Designing a nanobody against a bacterial antibiotic biosynthesis monooxygenase

The target is a bacterial antibiotic biosynthesis monooxygenase: MDIYHVWCNLKPGVDDTEFADSAHAYLQHLCEEGSLANYRLTRRKLGLGHPNLPEWNILLEFEDMTQMDQAFSSVASRADPVESFHYAVNSKVQDVFFALYRDFPDAFRERGEERF

The starting binder is this nanobody, numbered sequentially along its chain: EVKLVESGGGLVQPGGSLRLSCAASGGTGIILLTGWYRQTPGKQRDLVADILALGFINYGDSVKGRFTISRDNTKNTVYLQMNSLKPEDTAVYYCARLVLYEDEESEYTYLYWGQGTQVTVSS

Here is the predicted structure of the unmutated complex.
């Protein structure tokens, strides 16, 4: 699987449960249309962690890069209902960055070729 | 190969507005982000704004509330609307696009840059 991590903070004055409702509605819709395999919406526990990490970490699971491209294309189309869901989340967040991870080992890692 | 062409730069008075355009062409990979960076002589390029995959938008602290990033996917173009311009916004503005490629045996990224467009804010 390919795991897309989104890190973000909320804008000042944004209600955390309202954000969570908007994020779940957005990501559940992507799952229902087949563009996303699974997701987790997570929040920093007890303020523990590196001080540069934002408060929220959203994990987006894709079966492969084809599914990921489908999701990105869906958002890029600017068609409702995806555009409305995207706006409901995007309008609430700041300090956003991403990291792309994958399950390891993967199909590209060759075993034993570095042996003596 | 992705090509990025910026336009819309120029000279403007403080408090004025400009709209930058970044027209993209070519390439077959997955777009991870498209954004605007700016550079003054002798300094590193600073993030102005970007649109991440899945539609998340990020702004640099100094431009929040004044600049707006947007895109038109039918034209493969990203825009930067710059309002309430200040002398400190004077810089070369670069469009950048991070693309993910997959072939049979590898996955890799490439970061593309445009040629830049000069924005000058002075009375």
């Amino acid at each position: 699987m390919d795991i897309y991590h989104v890190w973000c903070n909320l804008k000042p004055g944004v209600d955390d449960t309202e954000f969570a409702d908007s994020a779940h509605a957005y990501l559940q819709h992507l799952c229902e249309e087949g563009s996303l395999a699974n997701y987790r919406l997570t929040r920093r526990k007890l303020g523990l962690g590196h001080p540069n990490l934002p408060e929220w970490n959203i994990l987006l699971e894709f079966e492969d890069m084809t599914q990921m491209d489908q999701a990105f294309s869906s958002v890029a189309s600017r068609a409702d209902p995806v555009e409305s869901f995207h706006y409901a989340v995007n309008s609430k967040v700041q300090d956003v960055f991403f990291a792309l991870y994958r399950d390891f080992p993967d199909a590209f890692r060759e075993r034993g070729e570095e042996r003596f | 190969e992705v090509k990025l062409v910026e336009s819309g730069g120029g000279l403007v008075q403080p408090g004025g507005s400009l709209r930058l355009s970044c027209a993209a062409s070519g390439g077959t990979g997955i777009i991870l982000l498209t954004g605007w960076y700016r550079q003054t002589p002798g300094k590193q390029r600073d993030l102005v704004a970007d649109i991440l995959a899945l539609g998340f938008i990020n702004y640099g602290d100094s431009v929040k509330g004044r600049f707006t990033i947007s895109r038109d996917n039918t034209k493969n173009t990203v825009y930067l609307q710059m309002n309430s311009l200040k002398p400190e916004d004077t810089a070369v503005y670069y469009c950048a696009r991070l693309v993910l490629y997959e072939d049979e045996e590898s996955e890799y990224t490439y970061l593309y840059w445009g040629q830049g467009t000069q924005v000058t804010v002075s009375s």

All structures and binding outcomes here are computed predictions rather than measurements.

Can a candidate with E102L and E107F, both in CDR3, out-bind the starting design? No, it is predicted to tie. Leu102 rests against the target's Met65, as the glutamate did. Phe107 escapes a like charge, the target's Asp2, but gives up a salt bridge to the target's Arg102, and its packing on the target shifts from Met65 and Phe108 to Leu100 and Arg102. Gains and losses may cancel. The starting design remains the template, the design on which new mutations are made.

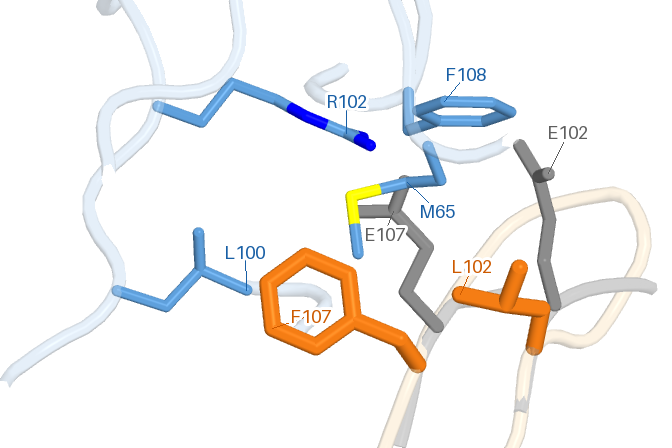
E102L and E107F are shown with old side chains in gray, new ones in orange, and the target's Met65, Leu100, Arg102 and Phe108 in blue. Each close-up shows one of several predicted models, with close polar atoms joined by dashes; the text follows the consensus of the predictions, so the two can differ.

Are D103S, S106R and T109S, together in CDR3, an improvement or a regression? An improvement in predicted binding, so this candidate becomes the template. Binder positions 103 and 106 only graze the target's Phe108 before and after, and 109 makes no lasting contact. The acidic loop becomes less negative, but the contacts do not explain the gain.

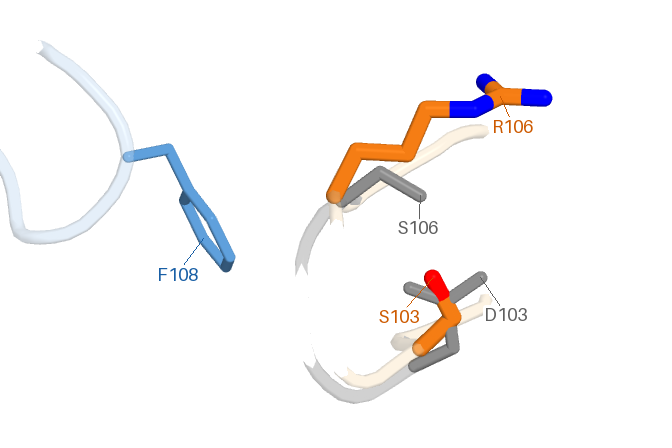
D103S and S106R appear beside the target's Phe108.

What happens to binding with L33K in CDR1 and R106G and S109T in CDR3? It is predicted to go down, and the template stays. Lys33 lies against the target's Phe98, whereas the template's Leu33 has no consistent partner, and the CDR3 contacts are unchanged. A partly buried charge or a floppier loop could be the cost, but the mutations cannot be separated.

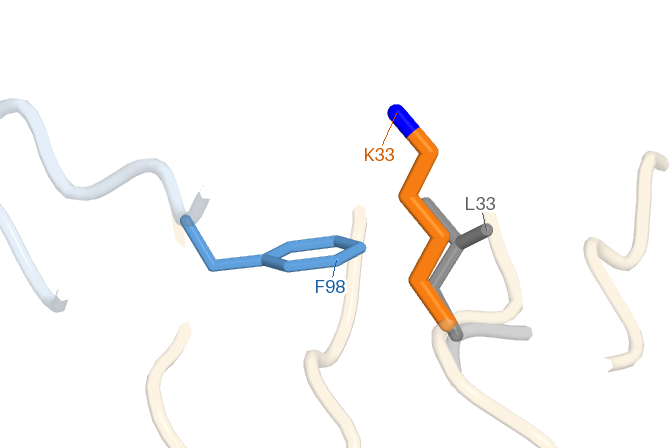
L33K appears with the target's Phe98.

Is a candidate with I31T in CDR1 and L54F in CDR2 worth pursuing? No, it is expected to bind worse. Binder position 31 hardly reaches the target either way. Leu54 nestles among the target's Tyr4, Leu60 and Phe72, with backbone hydrogen bonds to Tyr26 and His86. Phe54 reaches further, adding the target's Leu30, Phe62, Ala71 and Val75, but loses its own contact with Tyr4 and the bond to His86. The ring may disturb the loop's seating, so touching more residues need not mean a better fit.

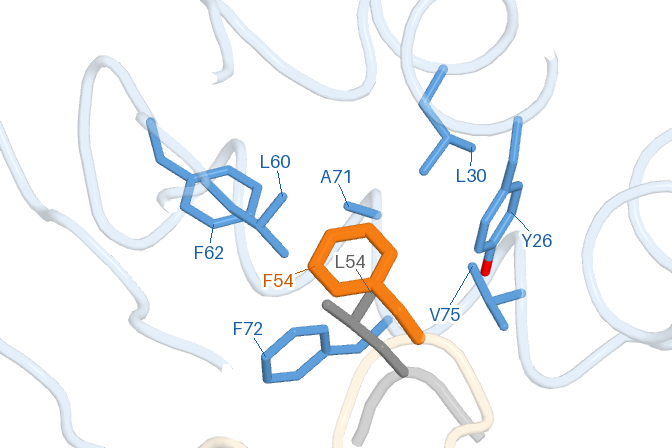
L54F is shown among the target's Tyr26, Leu30, Leu60, Phe62, Ala71, Phe72 and Val75.

Can I30Y in CDR1, with L54V and G55L in CDR2, out-bind the template? No, it is predicted to fall far short, with no reliable placement on the target. In the template, Ile30 lies against the target's Met65, Asp69 and Phe72, and the backbones of Leu54 and Gly55 both bond to the target's His86. Shortening the leucine while adding bulk at the other positions plausibly spoils this fit.

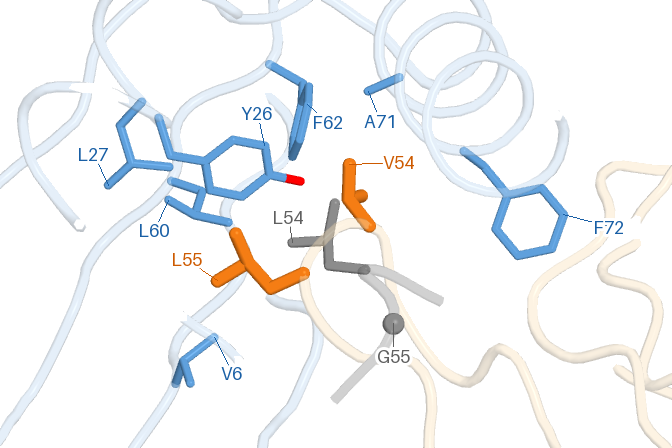
L54V and G55L appear with target residues including Tyr26, Leu60 and Phe72.

Do L52N in CDR2 and S103D and S109T in CDR3 bring an improvement or a regression? A large regression in predicted binding, and the bound arrangement becomes uncertain. The template's Leu52 covers the target's Phe97 and Phe98, an aromatic patch that probably suits polar asparagine poorly. The other mutations undo part of the earlier CDR3 change and may contribute.

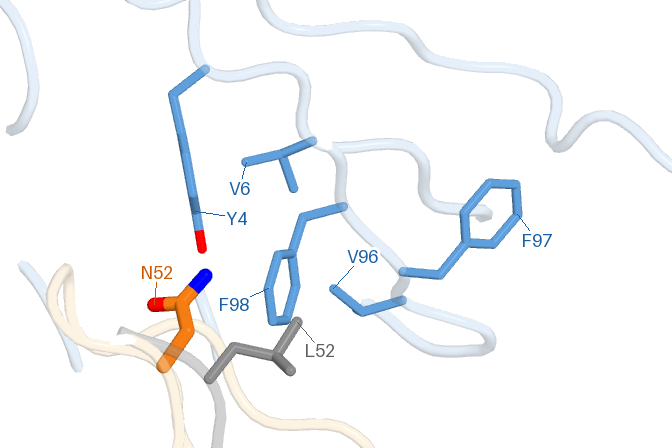
L52N is shown near the target's Val96, Phe97 and Phe98.

What happens to binding when L54F is combined with I30R in CDR1 and E104A in CDR3? It is expected to drop sharply, and no convincing complex emerges. The template's Glu104 only brushes the target's Phe108, so suspicion falls on the other positions. The earlier Phe54 candidate still docks, which suggests that a charged arginine, placed where Ile30 meets the target's Met65 and Phe72, adds to the damage.

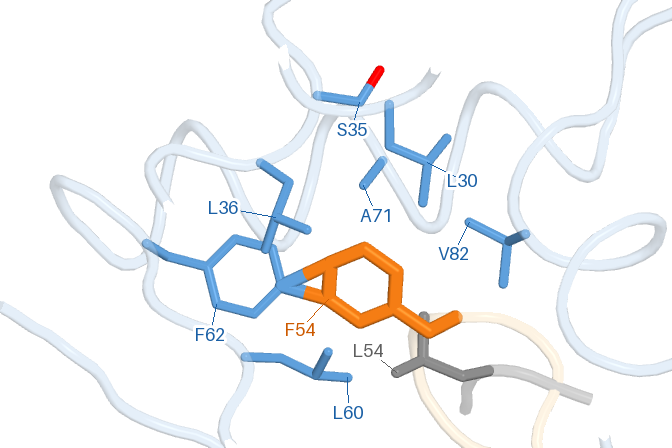
L54F appears with target residues including Leu30, Leu60, Phe62 and Ala71.

Is the CDR2 pair L52V and L54N worth pursuing? No, its predicted binding is much worse, and its position on the target is unclear. Valine may be too short to replace Leu52 against the target's Phe97 and Phe98, while asparagine brings a polar amide to the largely oily pocket that holds Leu54.

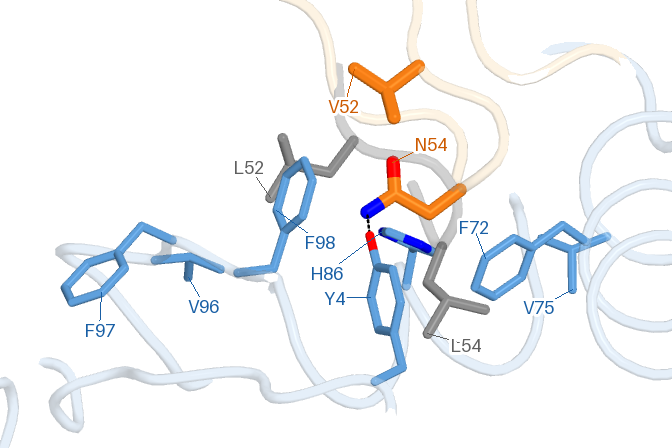
L52V and L54N are shown with target residues including Tyr4, Phe72, Phe97 and Phe98.

Can L52Q and L54D, at the same positions, out-bind the template? No, this candidate falls far short in the prediction and finds no dependable binding mode. Both leucines give way to polar side chains. Aspartate is probably especially costly, since its charge would have to shed water to sit beside the target's Leu60 and Phe72.

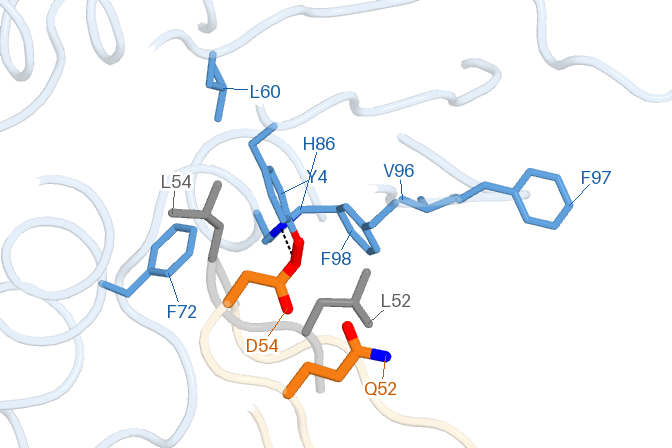
L52Q and L54D appear with target residues including Leu60, Phe72, Phe97 and Phe98.

Is F56Y in CDR2, with E102Y in CDR3, an improvement or a regression? A severe predicted regression, with no trustworthy pose to inspect. In the template, Glu102 touches the target's Met65, while Phe56 sits among the target's Val6, Val89, Asn90, Val93 and Val96. This valine-rich pocket may lack the room or the partner for a tyrosine hydroxyl, though this candidate alone cannot assign the blame.

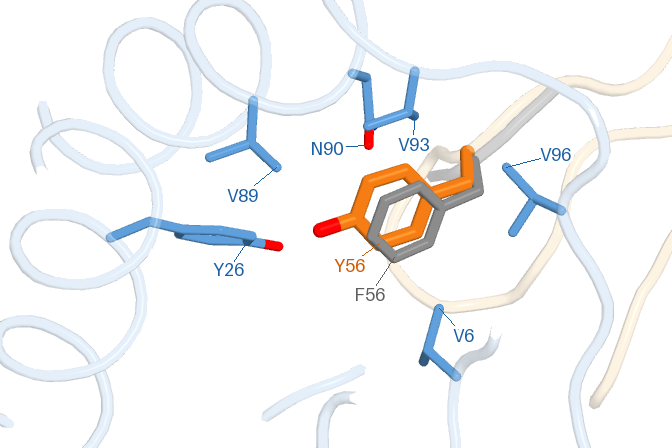
F56Y, laid onto the template's pose, is shown with target residues including Val6, Val89, Val93 and Val96.

What happens to binding with E102Y, E104S and Y110E, all in CDR3? It is predicted to go up, and this candidate becomes the template. Tyr102 keeps the contact with the target's Met65, extends along that helix to Thr66 and Asp69, and hydrogen-bonds to Asp69. Ser104 only skims the target and Glu110 has no regular contact, so the tyrosine is the likeliest contributor, although it is not tested alone. Its presence here also points to F56Y as the previous candidate's problem.

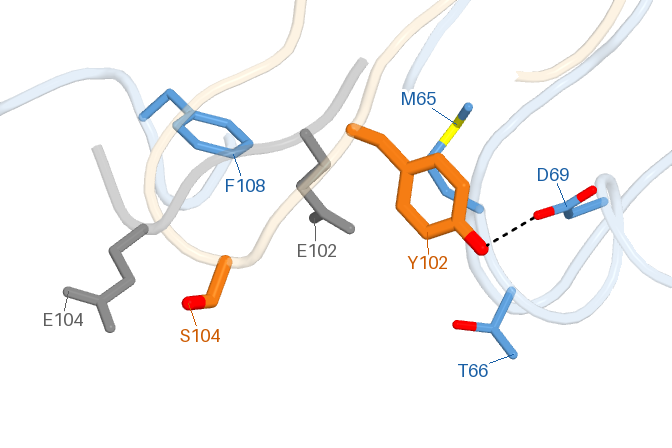
E102Y and E104S appear with the target's Met65, Thr66, Asp69 and Phe108.

Is a candidate with T34S in CDR1 and I57M in CDR2 worth pursuing? Yes, it is predicted to bind better, and both mutations join the template. Ile57 only grazes the target's Val96, and neither Met57 nor either residue at binder position 34 holds a contact. The contacts leave this gain unexplained, though an effect on loop shape is possible.

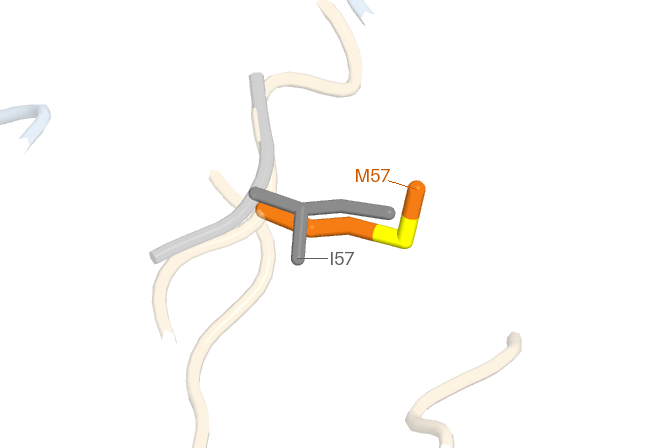
I57M is shown with no target residue close enough to draw.

Can I30V in CDR1, L54K in CDR2 and S104M in CDR3 together out-bind the new template? No, predicted binding falls far short, and the nanobody cannot be placed with confidence. The template's Leu54 now sits against the target's Tyr4, Phe72 and Val75, where lysine would probably bury a charge. Trimming Ile30 may also weaken packing on the target's Asp69 and Phe72, while binder position 104 is peripheral.

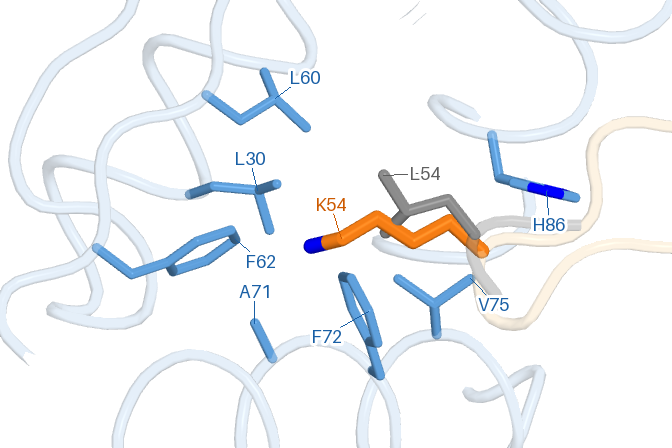
L54K, laid onto the template's pose, appears with target residues including Leu60, Phe72, Val75 and His86.

Are L52I in CDR2 and L98F in CDR3 an improvement or a regression? A regression in modelled binding. The binder's new Phe98 makes fuller contact with the target's Phe98, but Ile52 loses the target's Phe97 while keeping Val96 and Phe98. Nearby, Leu54 trades its backbone bonds to the target's His86 and Asn90 for one to Tyr26. Even an isomer of leucine may be enough to shift CDR2, though either mutation could be responsible.

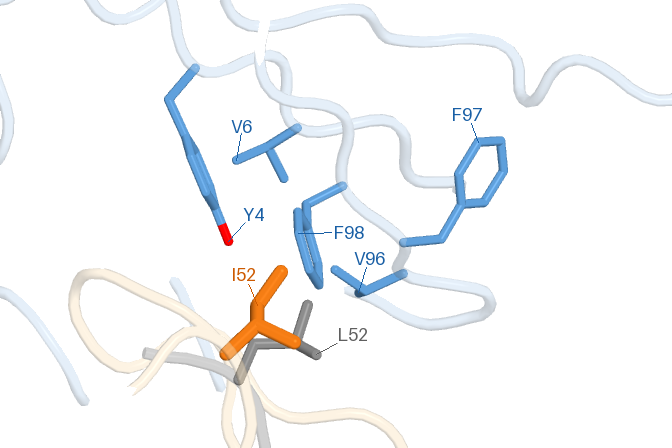
L52I is shown with the target's Tyr4, Val6, Val96, Phe97 and Phe98.

What happens to binding with G55Y and N58D in CDR2 and S104R in CDR3? It is expected to fall steeply, and the complex is left poorly defined. In the template, Gly55 makes a backbone hydrogen bond to the target's Asn90, and Asn58 bonds to the backbone of the target's Asp95. Tyrosine may crowd the glycine's site, while aspartate loses the amide donor and would bring a like charge toward Asp95.

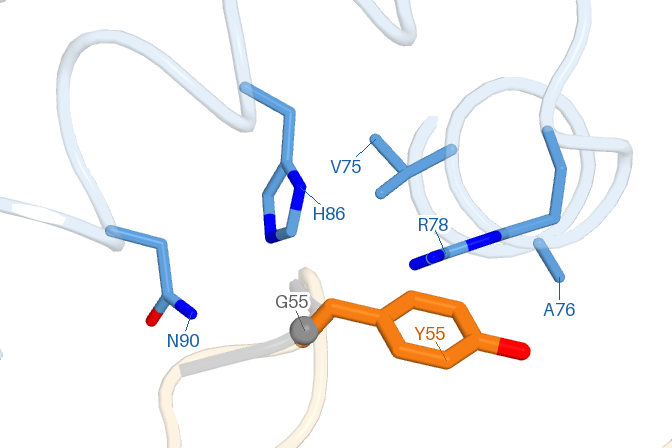
G55Y appears among the target's Val75, Ala76, Arg78, His86 and Asn90.

Is L33F in CDR1, with L54M and G55R in CDR2, worth pursuing? No, it is predicted to bind worse. Phe33 gains packing on the target's Phe98, and Met54 keeps the leucine's packing partners. Arg55 forms a salt bridge with the target's Glu83 and hydrogen bonds to Val75 and His86, but also approaches the target's positively charged Arg78. That repulsion, and the loss of backbone bonds from binder positions 54 and 55 to the target's Asn90, may outweigh the additions.

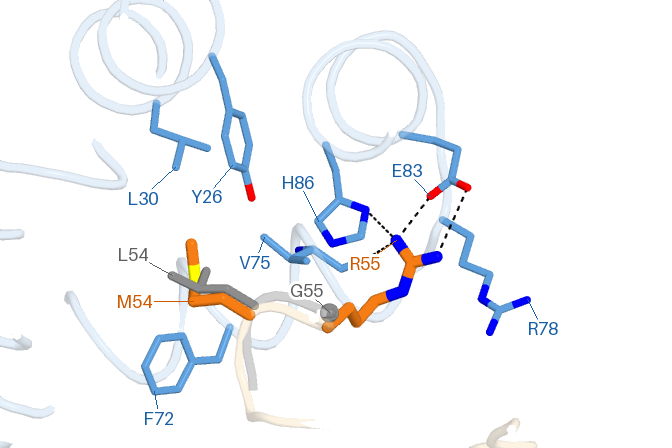
L54M and G55R are shown with target residues including Phe72, Val75, Arg78, Glu83 and His86.

The best design overall carries T34S, I57M, E102Y, D103S, E104S, S106R, T109S and Y110E. It is predicted to bind far better than the starting nanobody, with moderate confidence in the modelled interface.

Its sequence is: EVKLVESGGGLVQPGGSLRLSCAASGGTGIILLSGWYRQTPGKQRDLVADILALGFMNYGDSVKGRFTISRDNTKNTVYLQMNSLKPEDTAVYYCARLVLYYSSEREYSELYWGQGTQVTVSS

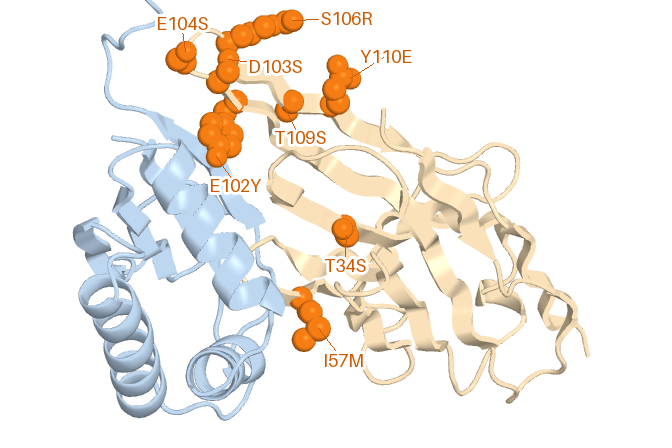
The whole final complex is shown with the target in pale blue, the binder in pale orange, and side chains that differ from the start as orange spheres.

Against this target, the predictions favor a hydrophobic, closely fitted CDR2. Leu52 covers the target's Val96, Phe97 and Phe98, Leu54 sits against the target's Tyr4, Phe72 and Val75, and Phe56 fills the valine-rich pocket. Glycine at binder position 55 appears to suit the stretch of backbone that bonds to the target's His86 and Asn90. Around this core, the binder's Ile30 meets the target's Asp69 and Phe72, its Asn58 and Lys64 engage the target's Asp95, and its Tyr102 offers both a ring and a hydrogen bond to the target helix running from Met65 to Asp69.

The predictions disfavor polar or charged replacements for the binder's Leu52 and Leu54, bulk at position 55 and, probably, a hydroxyl on Phe56. Even candidates with hydrophobic swaps at those leucines fare worse. Because mutations always come in groups, these preferences are inferences, but every predicted gain leaves the core intact and changes residues around it.